# Fitting a nanobody to a DUF4258 protein

A valine on a β-strand offers a binder two things at once: a greasy side chain to lean on and a backbone to pair with. Such a valine sits in the middle of our site on the target, a DUF4258 domain-containing protein from the Parcubacteria group.

Target sequence: MDNSDIKIEFTRHALRKLNHRNIKRRDAIITALNPENVVLENNKFCAYKKHGKFYLKVVFRKLGNVLIIIAVHLADKVK

Starting nanobody, 125 residues: DVQLVESGGGSVQAGGSLRLSCAASGKTSSIQLMGWFRQAPGKEREGVAAGLAITGSTYYADSVKGRFTVSLDNAENTVYLQMNSLKPEDTALYYCAAIVEVRGVIPPPKNVDYWGQGTQVTVSS

In silico complex, binder last:
């Protein structure tokens, strides 16, 4: 199965945080799919990608071919 | 409970190419990152390239960017390293690495969960 079969879903919480922080869905998706760094904690992936002078942190889980984005944050550094 | 078997090492002249393979067996579904490290005589083991199993994203040490390409075949639990434009300083024992607990995309050796036996790459000038 190649990467073109990966589906992206957002929780309602993640969508509210994106809107509140004025972060585009596209930036969260790119961060999850092509991060500069990633850490696995408590069965969740914490992906990081540079976003201006900050990093975009995207927390997601994988269920089959679906990546479920749970949370989005701006971070000063990569963990 | 994961075994890694490397192949493809050898000797080549500077400017040449080699392709390394590493097949994983055992409880491979837990592997989140596979990659390559190398160790030259008298030096510390260093990360070279890695691929993230979940997304297929690839990552490289600065010294090999543009020359080396890592690729993952998740169906065969195999990672490859295509090494082009080889230099004498690439001479090293190359180790396959598998990581279950990802803490960085090219982690330090202490964060690697499973190692292969190593395959020698020798680049003569």
């Amino acid at each position: 199965m190649d990467n073109s079969d990966i589906k992206i879903e957002f929780t309602r919480h993640a969508l509210r945080k994106l809107n509140h922080r004025n972060i585009k869905r596209r930036d969260a998706i790119i961060t999850a799919l092509n991060p500069e760094n990633v850490v696995l904690e408590n069965n969740k992936f914490c992906a990081y990608k540079k976003h201006g002078k900050f990093y975009l942190k995207v927390v997601f889980r994988k269920l089959g071919n679906v990546l479920i984005i749970i949370a989005v944050h701006l971070a000063d550094k990569v963990k | 409970d994961v075994q890694l078997v490397e192949s493809g090492g050898g000797s080549v002249q500077a400017g040449g190419s080699l392709r390394l393979s590493c097949a994983a067996s055992g409880k491979t579904s837990s592997i989140q990152l596979m990659g390559w490290f190398r160790q030259a005589p008298g030096k510390e083991r260093e990360g070279v390239a890695a691929g993230l199993a979940i997304t297929g994203s690839t990552y490289y040490a600065d010294s090999v960017k543009g020359r080396f390409t890592v690729s993952l075949d998740n169906a065969e639990n195999t990672v490859y390293l295509q090494m082009n434009s080889l230099k004498p300083e690439d001479t090293a024992l190359y180790y396959c690495a598998a990581i279950v607990e990802v803490r960085g995309v090219i982690p330090p050796p202490k964060n690697v969960d499973y190692w292969g036996q190593g395959t020698q790459v020798t680049v003569s000038s």

Residues are numbered sequentially along each chain, not by an antibody scheme. All structures and binding effects here are computed, and none has been tested by experiment.

That valine is the target's V38. At the start, the binder's CDR3 runs along its strand: G104 pairs backbones with V38, V102 does so with L40, and V105 rests on N37. From CDR2, L52 touches V38, I54 lies against the target's F45, F60, K62 and L67, and T55, S57 and Y59 hydrogen-bond along the target's L33 to P35. Q32 of CDR1 also meets F45.

Each mutant carries one substitution and is compared with the template, the best design up to that point.

## Y59L

Q: Is Y59L, in CDR2, a predicted gain, a loss, or neutral for binding?

A: A loss. The tyrosine lies on the target's P35 and E36 and hydrogen-bonds to the P35 backbone, whereas the leucine mutant has no reliable pose. Leucine offers neither a hydroxyl nor a flat ring to set against proline, and either could matter.

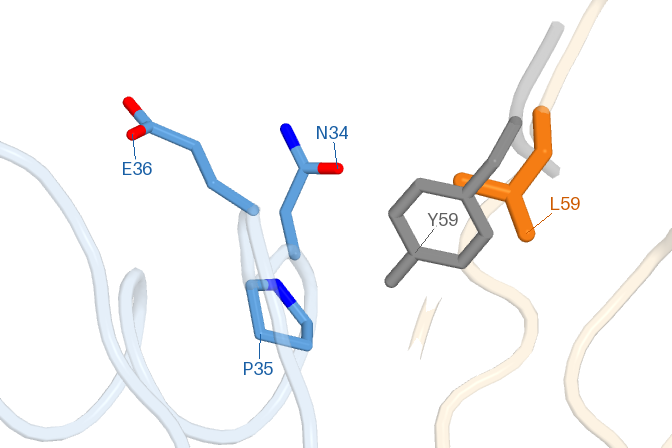
Y59L beside the target's N34, P35 and E36, with the old side chain gray, the new one orange and target residues blue. Dashes in these pictures mark polar contacts in a single prediction; the text goes by what most predictions agree on, which may be fewer bonds.

## G56Y

Q: Going by the predictions, should G56Y be avoided?

A: No, it boosts predicted binding and becomes the template. This CDR2 glycine only grazes the target's N3. Tyrosine reaches M1 and D2, and the neighboring binder residue T55 gains contact with the target's I6. The ring seems to put an unused surface at the target's N-terminus to work.

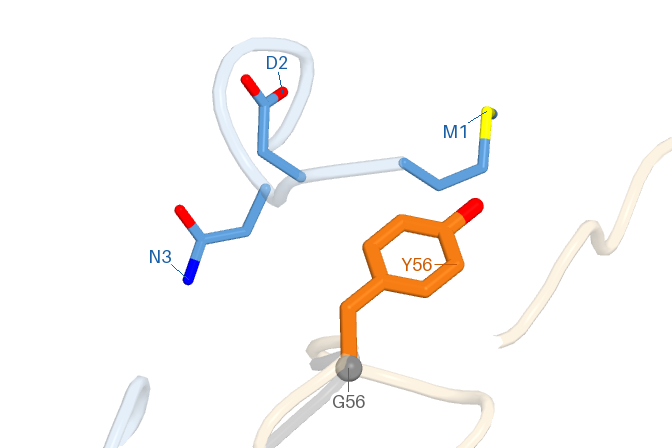
G56Y with the target's M1, D2 and N3.

## I54V

Q: Does I54V favor or disfavor binding in the model?

A: It does neither, so I54 stays. Valine keeps the contacts with the target's F45, F60 and K62 and adds a backbone hydrogen bond to K62, while the binder loses touch with I6, V39 and L40 elsewhere. This hydrophobic patch apparently accepts either branched side chain.

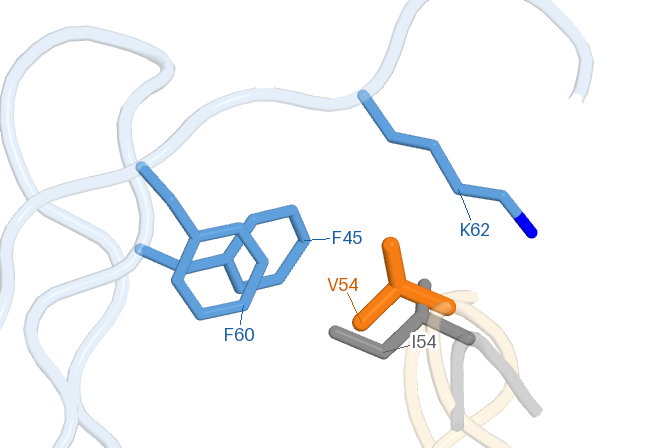
I54V against the target's F45, F60 and K62.

## Y56L

Q: Would we expect Y56L to bind less well than the template?

A: Yes, weaker binding is expected. Leucine still touches the target's M1 but not D2. The binder's I54 picks up L67, but contacts with the target's I6, V38 and V39 fall away. Hydrophobicity alone does not seem to replace the ring's reach.

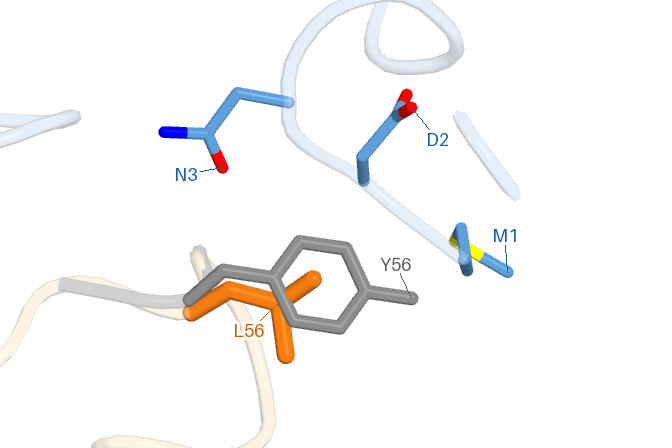
Y56L near the target's M1, D2 and N3.

## G104H

Q: True or false: with G104H, the binder is predicted to bind less well than the template.

A: True. This CDR3 glycine pairs backbones with the target's V38; histidine loses that bond and merely brushes E36 and N37. CDR2 gains contacts along the target's L33 to P35, but others with I6, L40 and F45 go. A side chain here probably keeps the backbones apart.

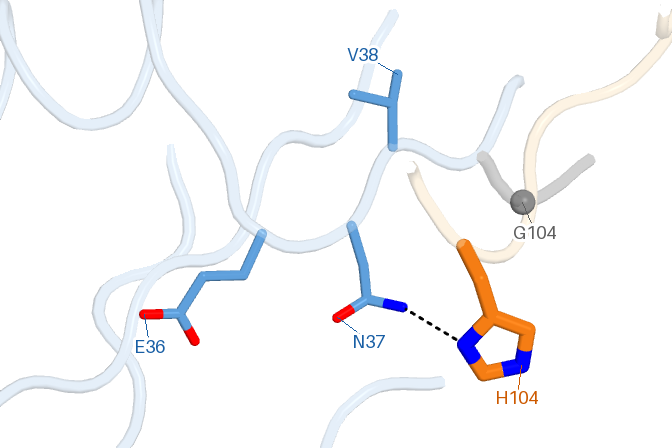
G104H alongside the target's E36, N37 and V38.

## V105A

Q: How should we label the modeled effect of V105A: gain, loss or neutral?

A: Loss. Valine rests on the target's N37 and hydrogen-bonds to it through its own backbone, while alanine hardly reaches E36 or N37. Nearby CDR3 contacts with the target's V39 and L40 also vanish, suggesting that valine's bulk helps seat the loop.

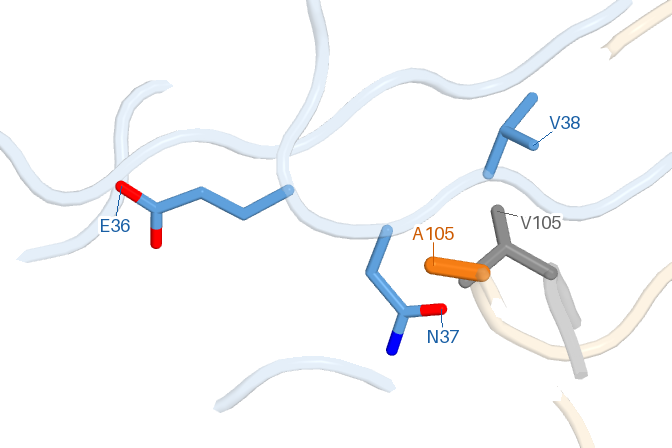
V105A next to the target's E36, N37 and V38.

## V102A

Q: Is V102A a substitution to avoid?

A: Yes, predicted binding drops. Alanine keeps the backbone pairing with the target's L40 but gives up valine's contacts with V38, V39 and F45. The binder's T55 and S57 gain hydrogen bonds, evidently too little to make up for the lost hydrophobic cover.

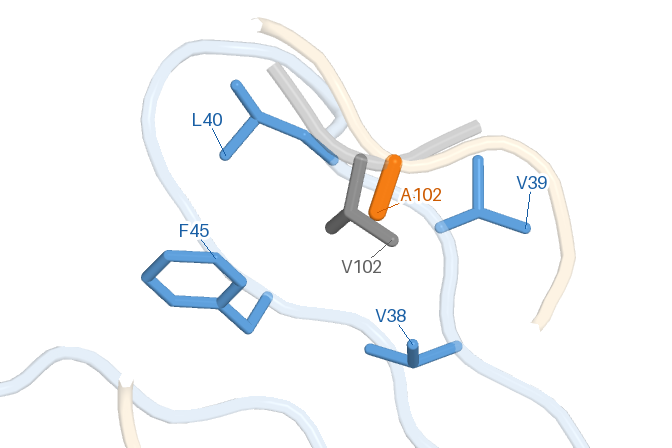
V102A among the target's V38, V39, L40 and F45.

## Y56R

Q: What does Y56R do for predicted binding?

A: It disfavors it. We might imagine a salt bridge to the target's D2, but none appears: arginine leaves M1 and D2 and only skims S4. The binder gains contact with L67 but loses some with I6, F45 and F60. A flexible, charged chain seems a poor stand-in for the ring.

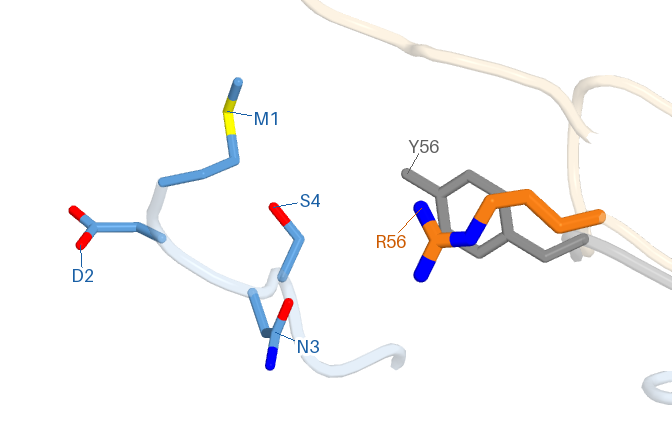
Y56R with the target's M1, D2, N3 and S4.

## S57I

Q: Should we anticipate weaker binding from S57I than from the template?

A: Yes, much weaker binding is anticipated. In the template, this CDR2 serine makes only glancing contact with the target's L33, N34 and P35. With isoleucine, no dependable pose emerges. Light contact need not mean spare room, and a branched side chain probably crowds this spot.

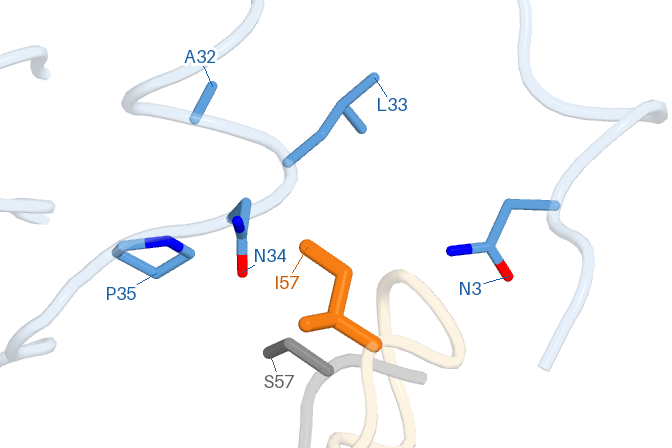
S57I near the target's N3, A32, L33, N34 and P35.

## Y56S

Q: True or false: Y56S falls short of the template in modeled binding.

A: True. Serine hydrogen-bonds to the backbone of the target's M1, but the ring's packing on M1 and D2 is gone, as are CDR3 contacts with L40 and F45. Keeping a hydroxyl is apparently not enough.

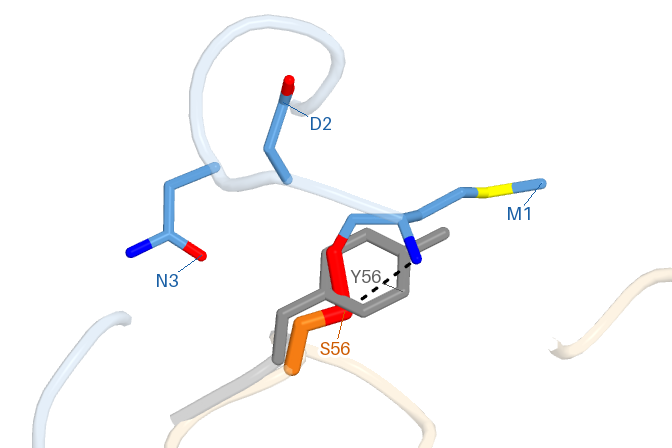
Y56S beside the target's M1, D2 and N3.

## G104L

Q: Gain, loss or neutral: what is predicted for G104L?

A: A large loss. Glycine lies backbone to backbone with the target's V38, and the leucine mutant cannot be placed with confidence. As with histidine, the likely trouble is a side chain where the chains need to approach closely.

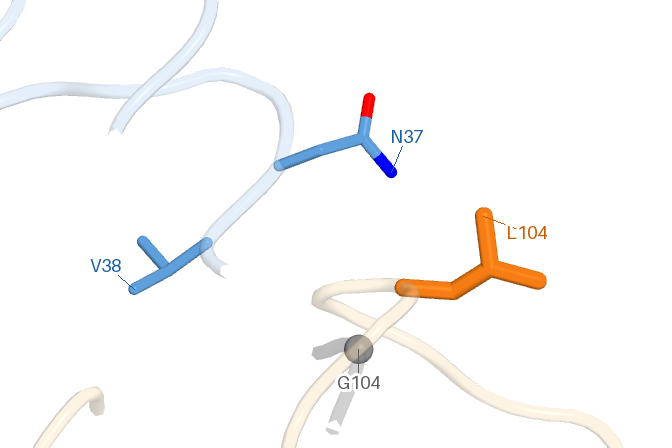
G104L by the target's N37 and V38.

## K110R

Q: Do the predictions warn us off K110R?

A: Not necessarily; it is computed to be neutral, and K110 stays. Neither lysine nor arginine at this CDR3 position makes lasting contact with the target. Exchanging one positive side chain for another away from the interface gives little reason for change.

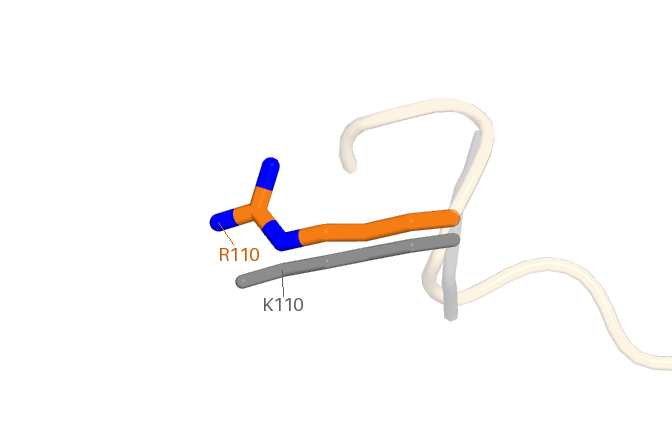
K110R, with no target residue near enough to be drawn.

## Y56D

Q: Is binding predicted to be favored or disfavored by Y56D?

A: Strongly disfavored. Tyrosine's packing on the target's M1 and D2 gives way to no trustworthy pose at all. Aspartate removes the ring and would bring a negative charge close to D2, which may be why it fares worse than serine.

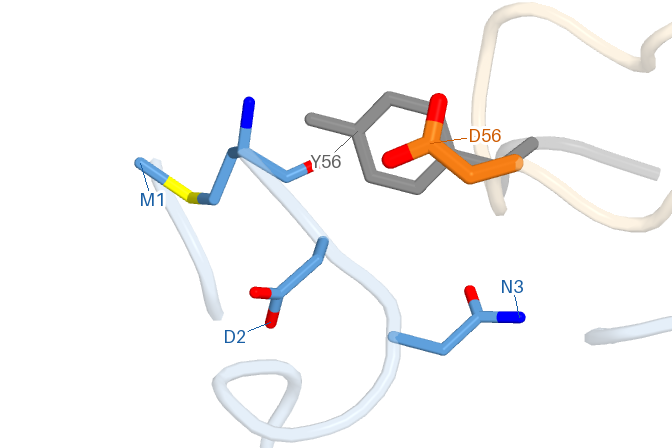
Y56D near the target's M1, D2 and N3.

## G104Y

Q: Would one expect G104Y to trail the template in binding?

A: Yes, by a wide predicted margin. Glycine's pairing with the target's V38 is replaced by an uncertain pose. Histidine, leucine and tyrosine differ in chemistry but share bulk, which points to a need for glycine's small size or its backbone freedom.

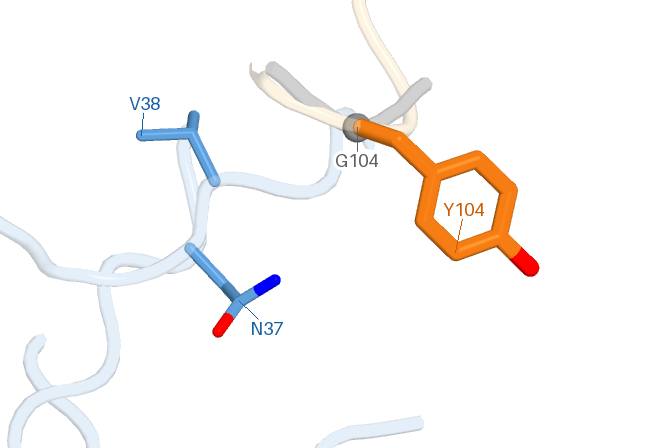
G104Y by the target's N37 and V38.

## S57A

Q: True or false: S57A leaves the binder with weaker predicted binding than the template.

A: False; it is predicted to bind better, and the template now carries G56Y and S57A. Alanine touches the target's L33, N34 and P35 as lightly as serine does. The binder's T55 gains a hydrogen bond to the L33 backbone and loses contact with I6. These small shifts do not clearly explain the gain, though alanine and isoleucine together suggest a tight space that needs no hydroxyl.

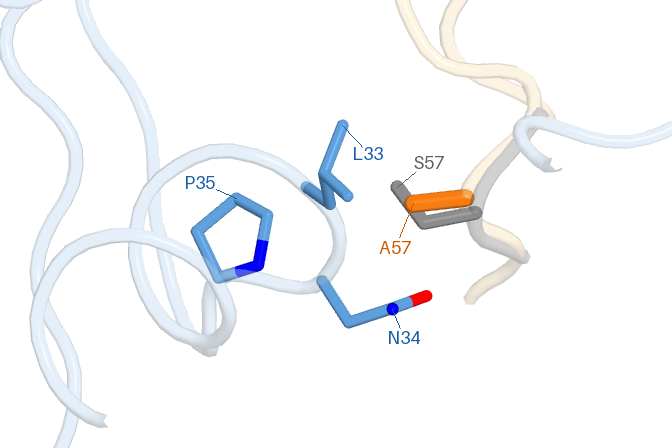
S57A facing the target's L33, N34 and P35.

## V102W

Q: Which label fits the prediction for V102W: gain, loss or neutral?

A: Neutral, so V102 stays, although the pose changes. Tryptophan lies on the target's P35, N37 and V38, abandoning V39, F45 and the backbone bond to L40. The binder's A57 gains contact with N34 and its framework L72 pairs backbones with M1, while Q32, L52 and E101 lose their holds on the target. The trade seems roughly even.

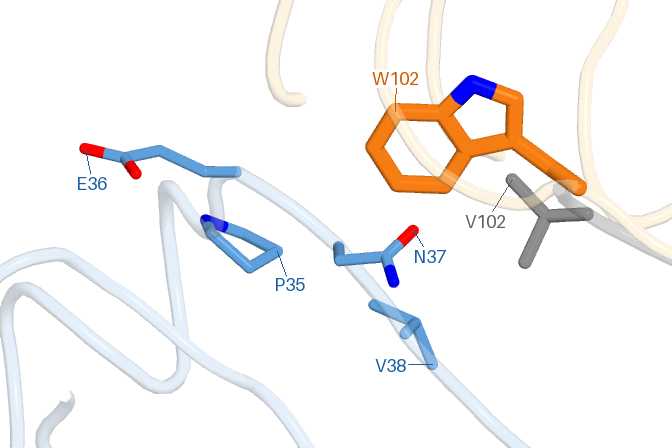
V102W with the target's P35, E36, N37 and V38, the old binder laid onto the new pose.

## V102I

Q: Is there a predicted reason to avoid V102I?

A: Not really; it is neutral in the model and is not carried forward. Isoleucine keeps the backbone bond to the target's L40 and the contacts with V38 and F45, though not V39. A similar branched side chain appears to do much the same job.

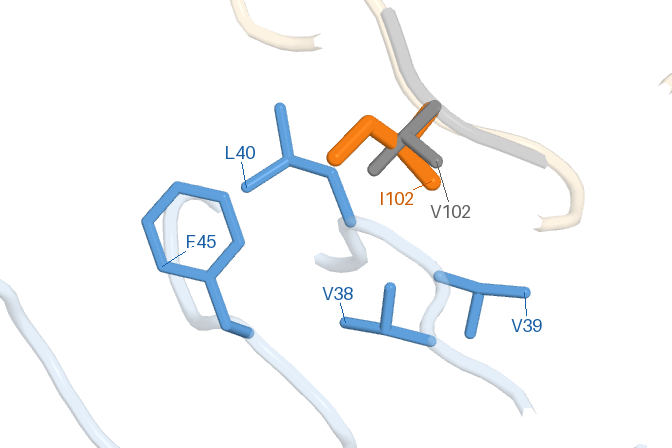
V102I among the target's V38, V39, L40 and F45.

## L52I

Q: Does the model see L52I as helping or hindering binding?

A: Hindering it greatly. This CDR2 leucine rests on the target's V38, and its isomer yields no convincing pose. Size and hydrophobicity are unchanged, so shape is the likely cause: branching closer to the backbone may disturb the fit or the loop itself.

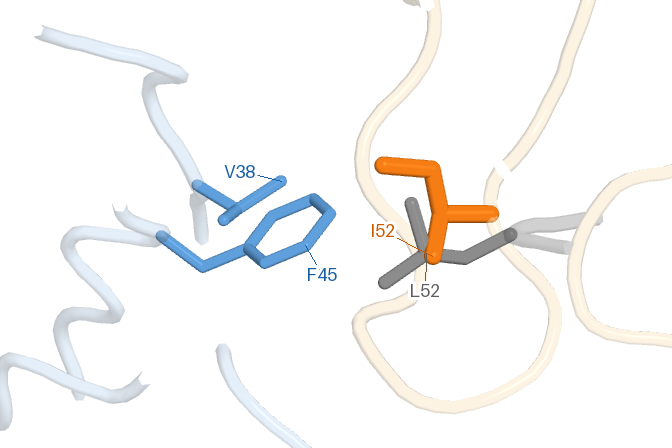
L52I beside the target's V38 and F45.

## V102M

Q: Would we anticipate V102M binding less well than the template?

A: No; much better binding is anticipated, and it becomes the template. Valine touches the target's V38, V39 and F45, whereas methionine lies along E36, N37 and V38, and its backbone pairs with V38 instead of L40. The binder's Q32 leaves F45 to rest on V38 and hydrogen-bond to its backbone, and A57 settles on N34. Some contact with the target's L40 and K62 is lost.

CDR3 has thus slid along the strand. Tryptophan moves in a similar direction without pairing backbones there, so we may infer that methionine's slender, flexible chain allows both packing and pairing.

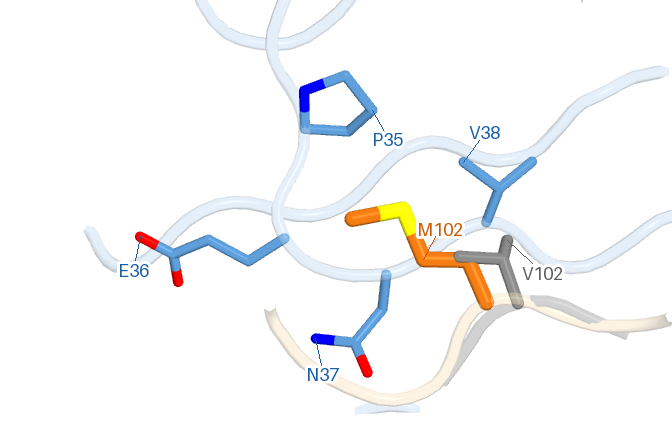
V102M with the target's P35, E36, N37 and V38, the old binder laid onto the new pose.

## The resulting design

The overall best design combines G56Y, S57A and V102M. Its modeled interface is confident, and its predicted binding is far better than that of the starting nanobody.

Final sequence: DVQLVESGGGSVQAGGSLRLSCAASGKTSSIQLMGWFRQAPGKEREGVAAGLAITYATYYADSVKGRFTVSLDNAENTVYLQMNSLKPEDTALYYCAAIVEMRGVIPPPKNVDYWGQGTQVTVSS

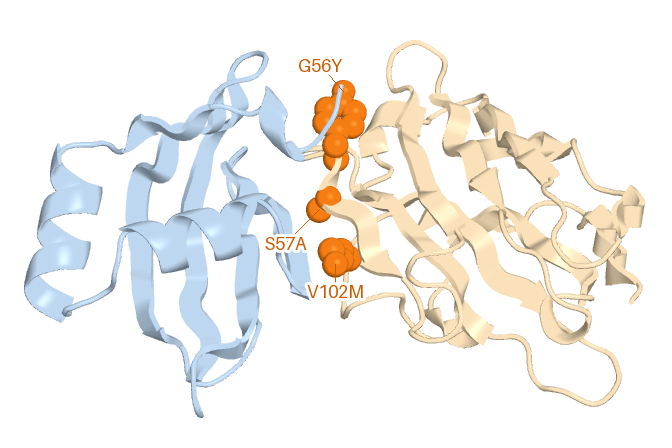
The final complex, with the target pale blue, the binder pale orange and side chains that differ from the start as orange spheres.

## What this target wants from a binder

The predictions favor a CDR3 that lies backbone to backbone with the target's strand from E36 to V38. Methionine does best at binder position 102, pairing with V38; valine, isoleucine and tryptophan trail it, and alanine offers too little. Before that shift along the strand, glycine at 104 beats every bulky replacement and valine at 105 beats alanine. Afterwards, the binder's G104 pairs with the target's E36, V105 rests on E36, R103 hydrogen-bonds to the K79 backbone, and Q32 holds V38.

In CDR2, the predictions favor leucine at 52 against the target's P35 and V38, and isoleucine or valine at 54 on F45 and F60. The binder's T55, never varied, hydrogen-bonds to the target's N3 and L33. Position 56 prefers tyrosine over the target's M1, D2 and I6, position 57 a small alanine beside N34, and position 59 a tyrosine that bonds to the P35 backbone.

Above all, the predictions advise against bulk at binder positions 57 and 104, isoleucine at 52, and aspartate at 56 near the target's D2.